# Mutating a minibinder against a KGK family protein

The starting design was a 73-residue helical minibinder, modelled with its first and third helices lying against a KGK family protein from Nostocaceae.

Target, possibly a single domain of the protein: MSNICQLLDFGTDVLLFNKDTYIVSRFKELIFENFNQKFRTQLREHHSDFSVSGIFNRLCINEVNFKIQDVTWQSSSEGINCKVFRVGSTNWQAGKLRIKVSTEIISPFMYKQDAKLNITVALEFYPDNSNEPESPLDDIRKMIQST

Starting design: SPPSPEDYSKEEQEQMRQYALYLVDEIEKALDNGASRDYIKYLIDNIIWLSEALGLKKAEVIKVILEIILAAV

Binder helix 1 ran along the target's C-terminal helix, meeting L137, R141, I144 and Q145. Binder helix 3 spanned two surfaces, reaching I140 and M143 on that same target helix and V14, T21, I23 and F85 on the neighboring strands. All structures and outcomes here were computed, so they are plausible predictions that no experiment has checked.

Each trial made one mutation in the reference, meaning the best design up to that point.

## 1. V61E

Binder V61, in helix 3, sat between target T21 and M143. Replacing it with glutamate reduced predicted binding, and the variant could not be placed reliably on the target. A likely reason is the cost of taking a carboxylate partly out of water and setting it beside a methionine.

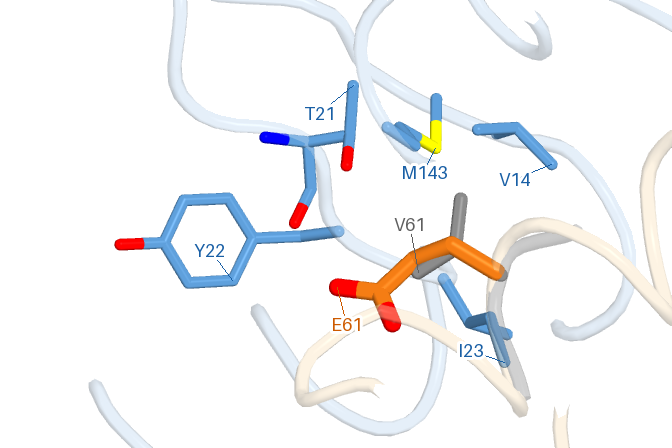
V61E is overlaid on the reference pose near target T21, I23 and M143, with the old side chain gray, the new one orange and target residues blue. The close-ups each come from a single predicted structure, whose polar contacts are dashed; the text goes by what most predictions agree on, which may be fewer bonds.

## 2. E60N

Next door, binder E60 rested against target I23. With asparagine there, predicted binding was essentially unchanged, and the starting design remained the reference. The shorter side chain only grazed I23, suggesting that neither this contact nor the negative charge contributed much.

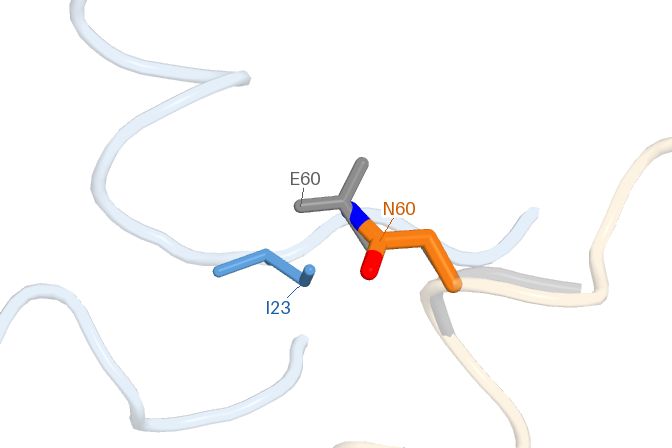
E60N is shown beside target I23.

## 3. E28Q

In binder helix 1, E28 lay against target L137 and formed a salt bridge with R141. Glutamine came out about level by the score and was not kept. It preserved the L137 contact and gave up the salt bridge, which appeared dispensable, perhaps because binder D25 also paired with R141.

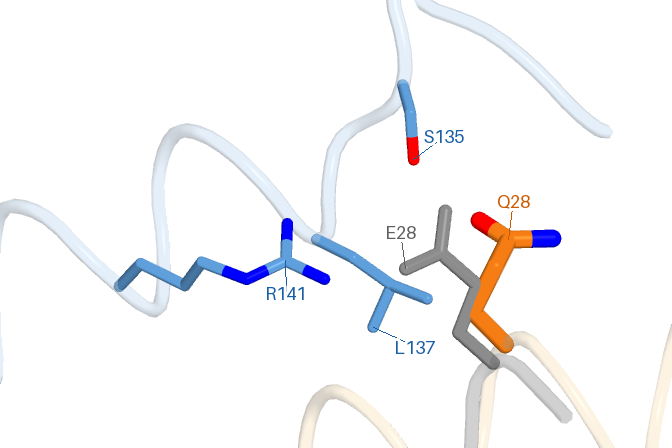
E28Q is shown with target S135, L137 and R141.

## 4. K58S

Binder K58, in the loop before helix 3, hydrogen-bonded to the backbone of target T21 and touched M143. Serine made no real difference to predicted binding. It still met M143 but lacked the hydrogen bond, which may have been worth little when made by a flexible lysine competing with water.

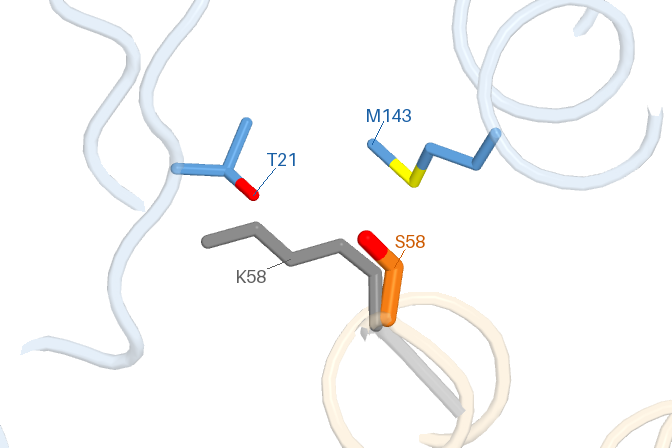
K58S is shown with target T21 and M143.

## 5. I62E

I62 of binder helix 3 nestled against target I140 and M143. The glutamate variant was a far poorer predicted binder. No dependable bound arrangement emerged, probably because a charge had replaced a hydrocarbon side chain opposite two nonpolar residues that could not compensate for it.

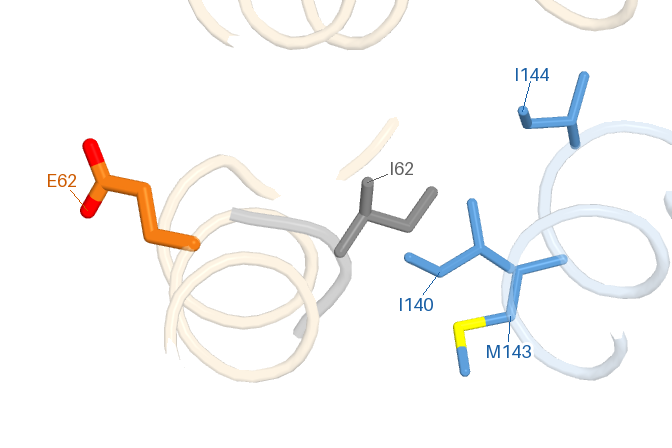
I62E is laid onto the reference pose beside target I140, M143 and I144.

## 6. I65P

Binder I65 reached target V14, F85, W92, P136 and I140, where the strands meet the helix. Predicted binding fell sharply with proline, and the binder's position became uncertain. Proline lacks the backbone NH needed within a helix, so it probably distorted helix 3 as well as leaving this hydrophobic site underfilled.

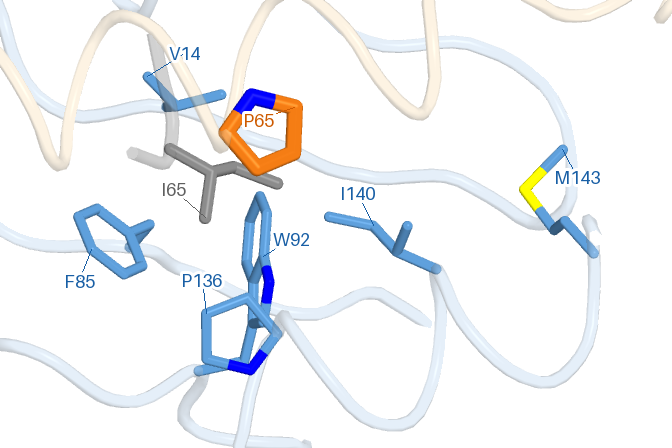
I65P is shown among target V14, F85, W92, P136 and I140.

## 7. L21W

L21, on binder helix 1, fitted against target R141, I144 and Q145. Tryptophan proved far inferior by the score and yielded no trustworthy pose. Both residues are hydrophobic, so shape is the likelier explanation: a rigid indole may not fit where leucine lay between the two helices.

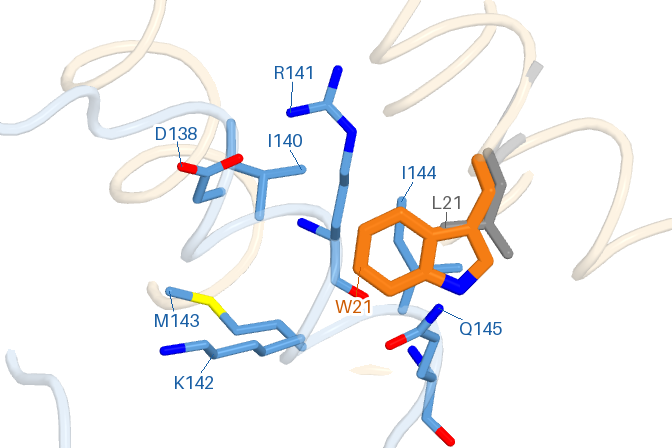
L21W is overlaid on the reference pose near target R141, I144 and Q145.

## 8. K58A

Alanine trimmed binder K58, which had reached the target's T21 backbone and M143, down to a methyl group. Predicted binding stayed about the same. A58 retained only the M143 contact, supporting the idea that this position needed neither a charge nor a side-chain hydrogen bond.

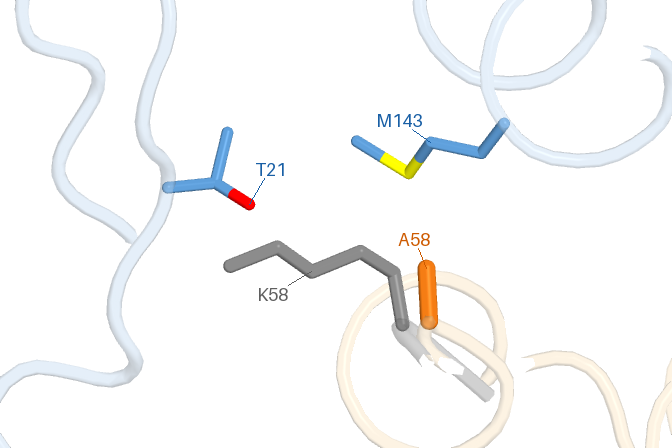
K58A is shown next to target T21 and M143.

## 9. E28W

Tryptophan replaced binder E28, the partner of target L137 and R141. This greatly reduced predicted binding and left the complex without a well-defined arrangement. Glutamine had already shed the salt bridge harmlessly, so the bulk of the ring is a more plausible cause than the missing charge.

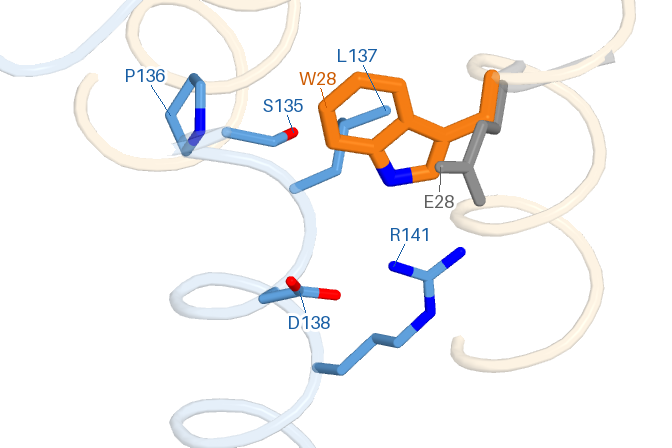
E28W is superimposed on the reference pose by target P136, L137 and R141.

## 10. K58T

Binder K58, with its links to target T21 and M143, was next changed to the beta-branched threonine. The variant roughly tied with the reference. Like serine and alanine, threonine touched M143 without bonding to T21, so this loop position seemed to accept a range of small residues.

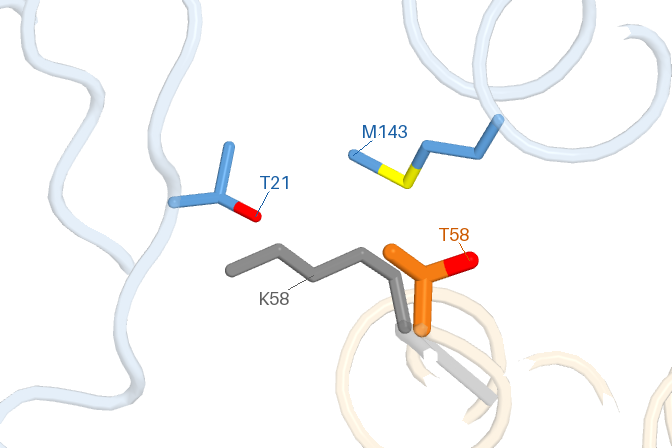
K58T is shown alongside target T21 and M143.

## 11. D32K

This mutation reversed the charge at D32, a residue of binder helix 1 with no persistent target contact. Predicted binding was effectively unchanged. Lysine found no lasting partner either, and was presumably too far from the interface for its charge to matter.

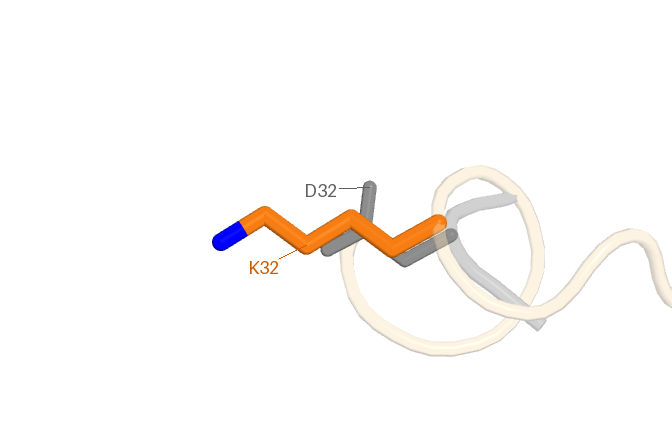
D32K is shown with no target residue near enough to draw.

## 12. L66I

L66 in binder helix 3 leaned on target I140. Its isomer isoleucine made a much poorer predicted binder, with no reliable placement on the target. The single original contact does not readily explain so large a loss. Moving the branch closer to the backbone may have upset helix 3 or its fit within the binder.

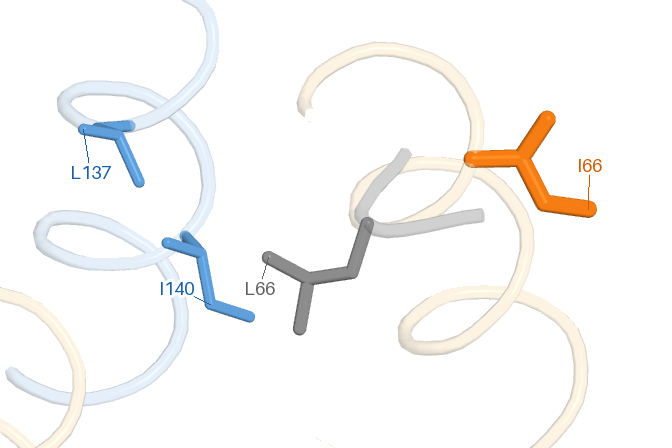
L66I is shown with target L137 and I140.

## 13. E28Y

Tyrosine was tried in place of binder E28, beside target L137 and R141. The result was far inferior by the score, and its binding geometry was unresolved. With glutamine tolerated and both aromatics strongly disfavored, the site appeared to need a slim, flexible side chain. The reference was still the starting design.

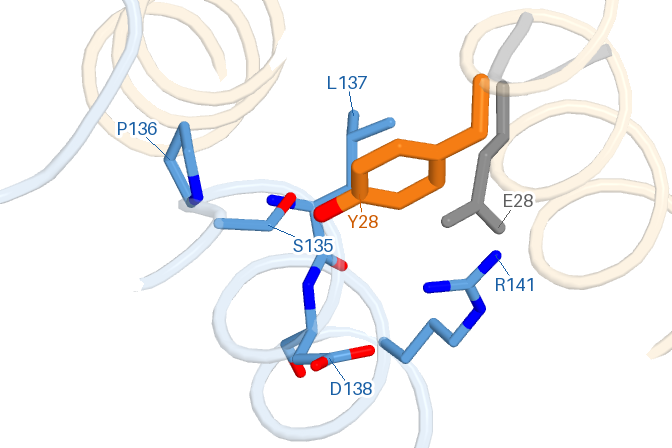
E28Y is laid onto the reference pose near target P136, L137 and R141.

## 14. K57Q

Binder K57, in the loop before helix 3, had no consistent contact with the target. Glutamine improved predicted binding, and K57Q became part of the reference. The new side chain merely brushed T147, the target's last residue, which is too little to explain the gain. Removing a positive charge from the loop might have helped.

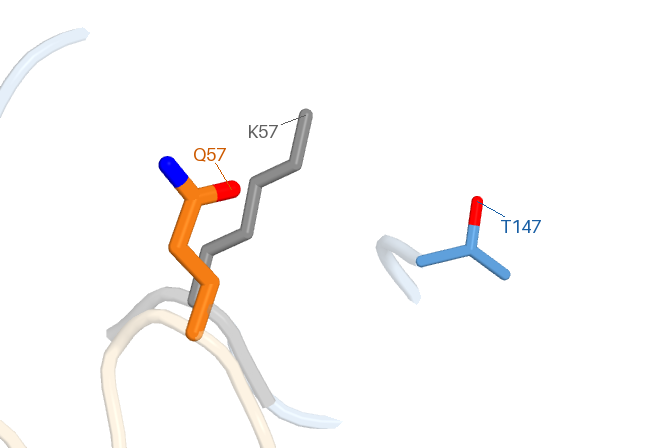
K57Q is shown near target T147.

## 15. V61E

Glutamate was tried again at binder V61, which in the K57Q reference contacted only target M143. Predicted binding was greatly reduced. This time a pose was available, with E61 still against M143. Binder I65 gained M143 but lost target V14, while binder V64 and I68 lost target I23 and R86, respectively. The pattern suggests that accommodating the charge shifted helix 3 away from the strands.

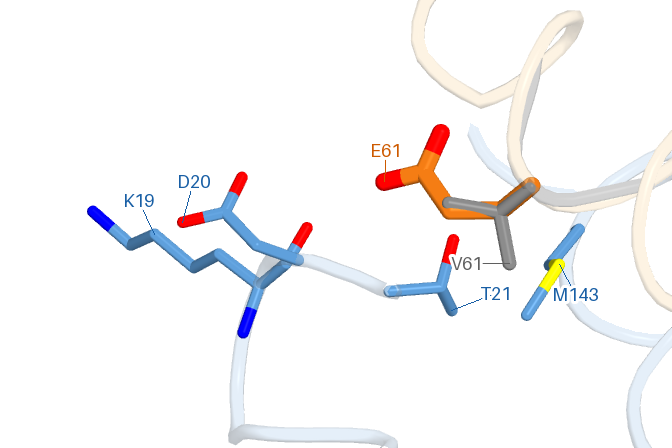
V61E is shown with the earlier binder laid onto the new pose, near target K19, D20, T21 and M143.

## 16. I68N

Toward the end of helix 3, binder I68 lay across target F85, R86 and V87. Asparagine was superior by the score and was carried forward, making the reference K57Q+I68N.

N68 kept those contacts and added a hydrogen bond to the backbone of target T12. Its own backbone bonded to that of target G88, which binder A72 now touched too. These target loops offer free backbone groups, so an amide probably suited them better than isoleucine, whose side chain cannot form hydrogen bonds.

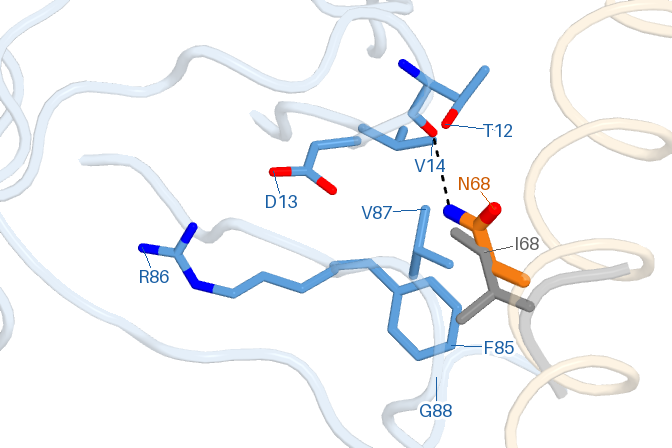
I68N is shown among target T12, F85, R86, V87 and G88.

## 17. I69M

In this reference, binder I69 touched target F85 and P136. Methionine gave a better predicted binder and was retained. It held both contacts and also reached target L137, which I69 had touched in the starting design. The longer, unbranched chain could probably span this nonpolar patch more easily.

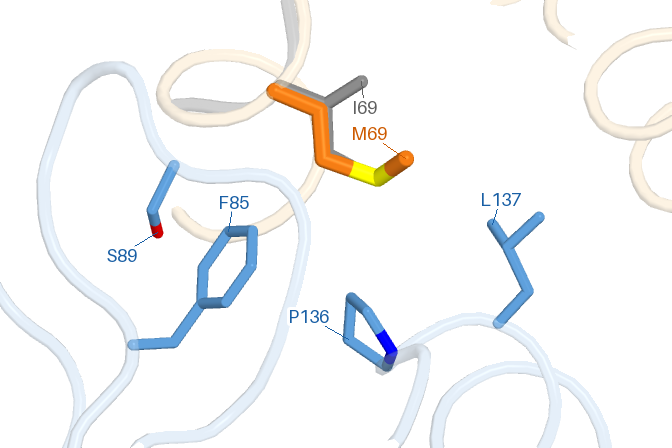
I69M is shown with target F85, S89, P136 and L137.

## 18. V61N

Binder V61, still against target M143, was changed to the uncharged but polar asparagine. The variant was inferior by the score and was dropped. N61 hydrogen-bonded to both the backbone and side chain of target T21, but no longer met M143. Together with the glutamate results, this suggests that nonpolar character mattered more here than added hydrogen bonds.

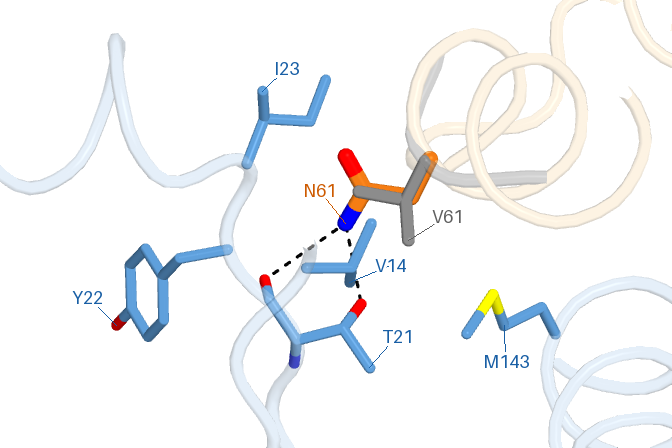
V61N is shown near target V14, T21, I23 and M143.

## The resulting design and what the target wants

The best design was K57Q+I68N+I69M. Its predicted binding was greatly improved over the start, and its interface was modelled with confidence.

Final design: SPPSPEDYSKEEQEQMRQYALYLVDEIEKALDNGASRDYIKYLIDNIIWLSEALGLQKAEVIKVILENMLAAV

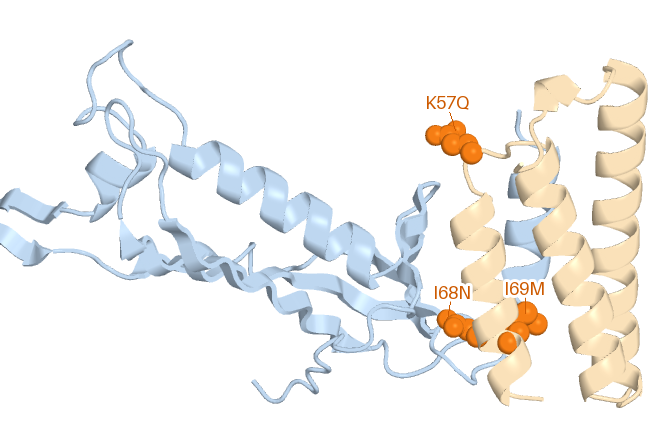
The final complex is shown with the target pale blue, the binder pale orange and the side chains of K57Q+I68N+I69M as orange spheres.

The predictions favor an intact helix presenting a hydrophobic face to target V14, F85, P136, L137, I140 and M143. Binder V61, I62, I65, L66 and M69 supplied that face. They disfavor glutamate or asparagine at 61, glutamate at 62, proline at 65 and even isoleucine at 66, while preferring methionine's reach at 69. At the edge of this face, they favor asparagine at 68, where it can bond to the target's loop backbone.

Along target L137, R141 and I144, the predictions favor modest side chains on binder helix 1: leucine at 21 and glutamate or glutamine at 28, with large aromatics avoided at both. Binder positions 32, 58 and 60 tolerated the substitutions tried, and glutamine was preferred to lysine at 57 for reasons the contacts left unclear. Overall, new polar groups look most promising by the target's loops at T12 and G88, with the surface facing I140 and M143 kept hydrophobic.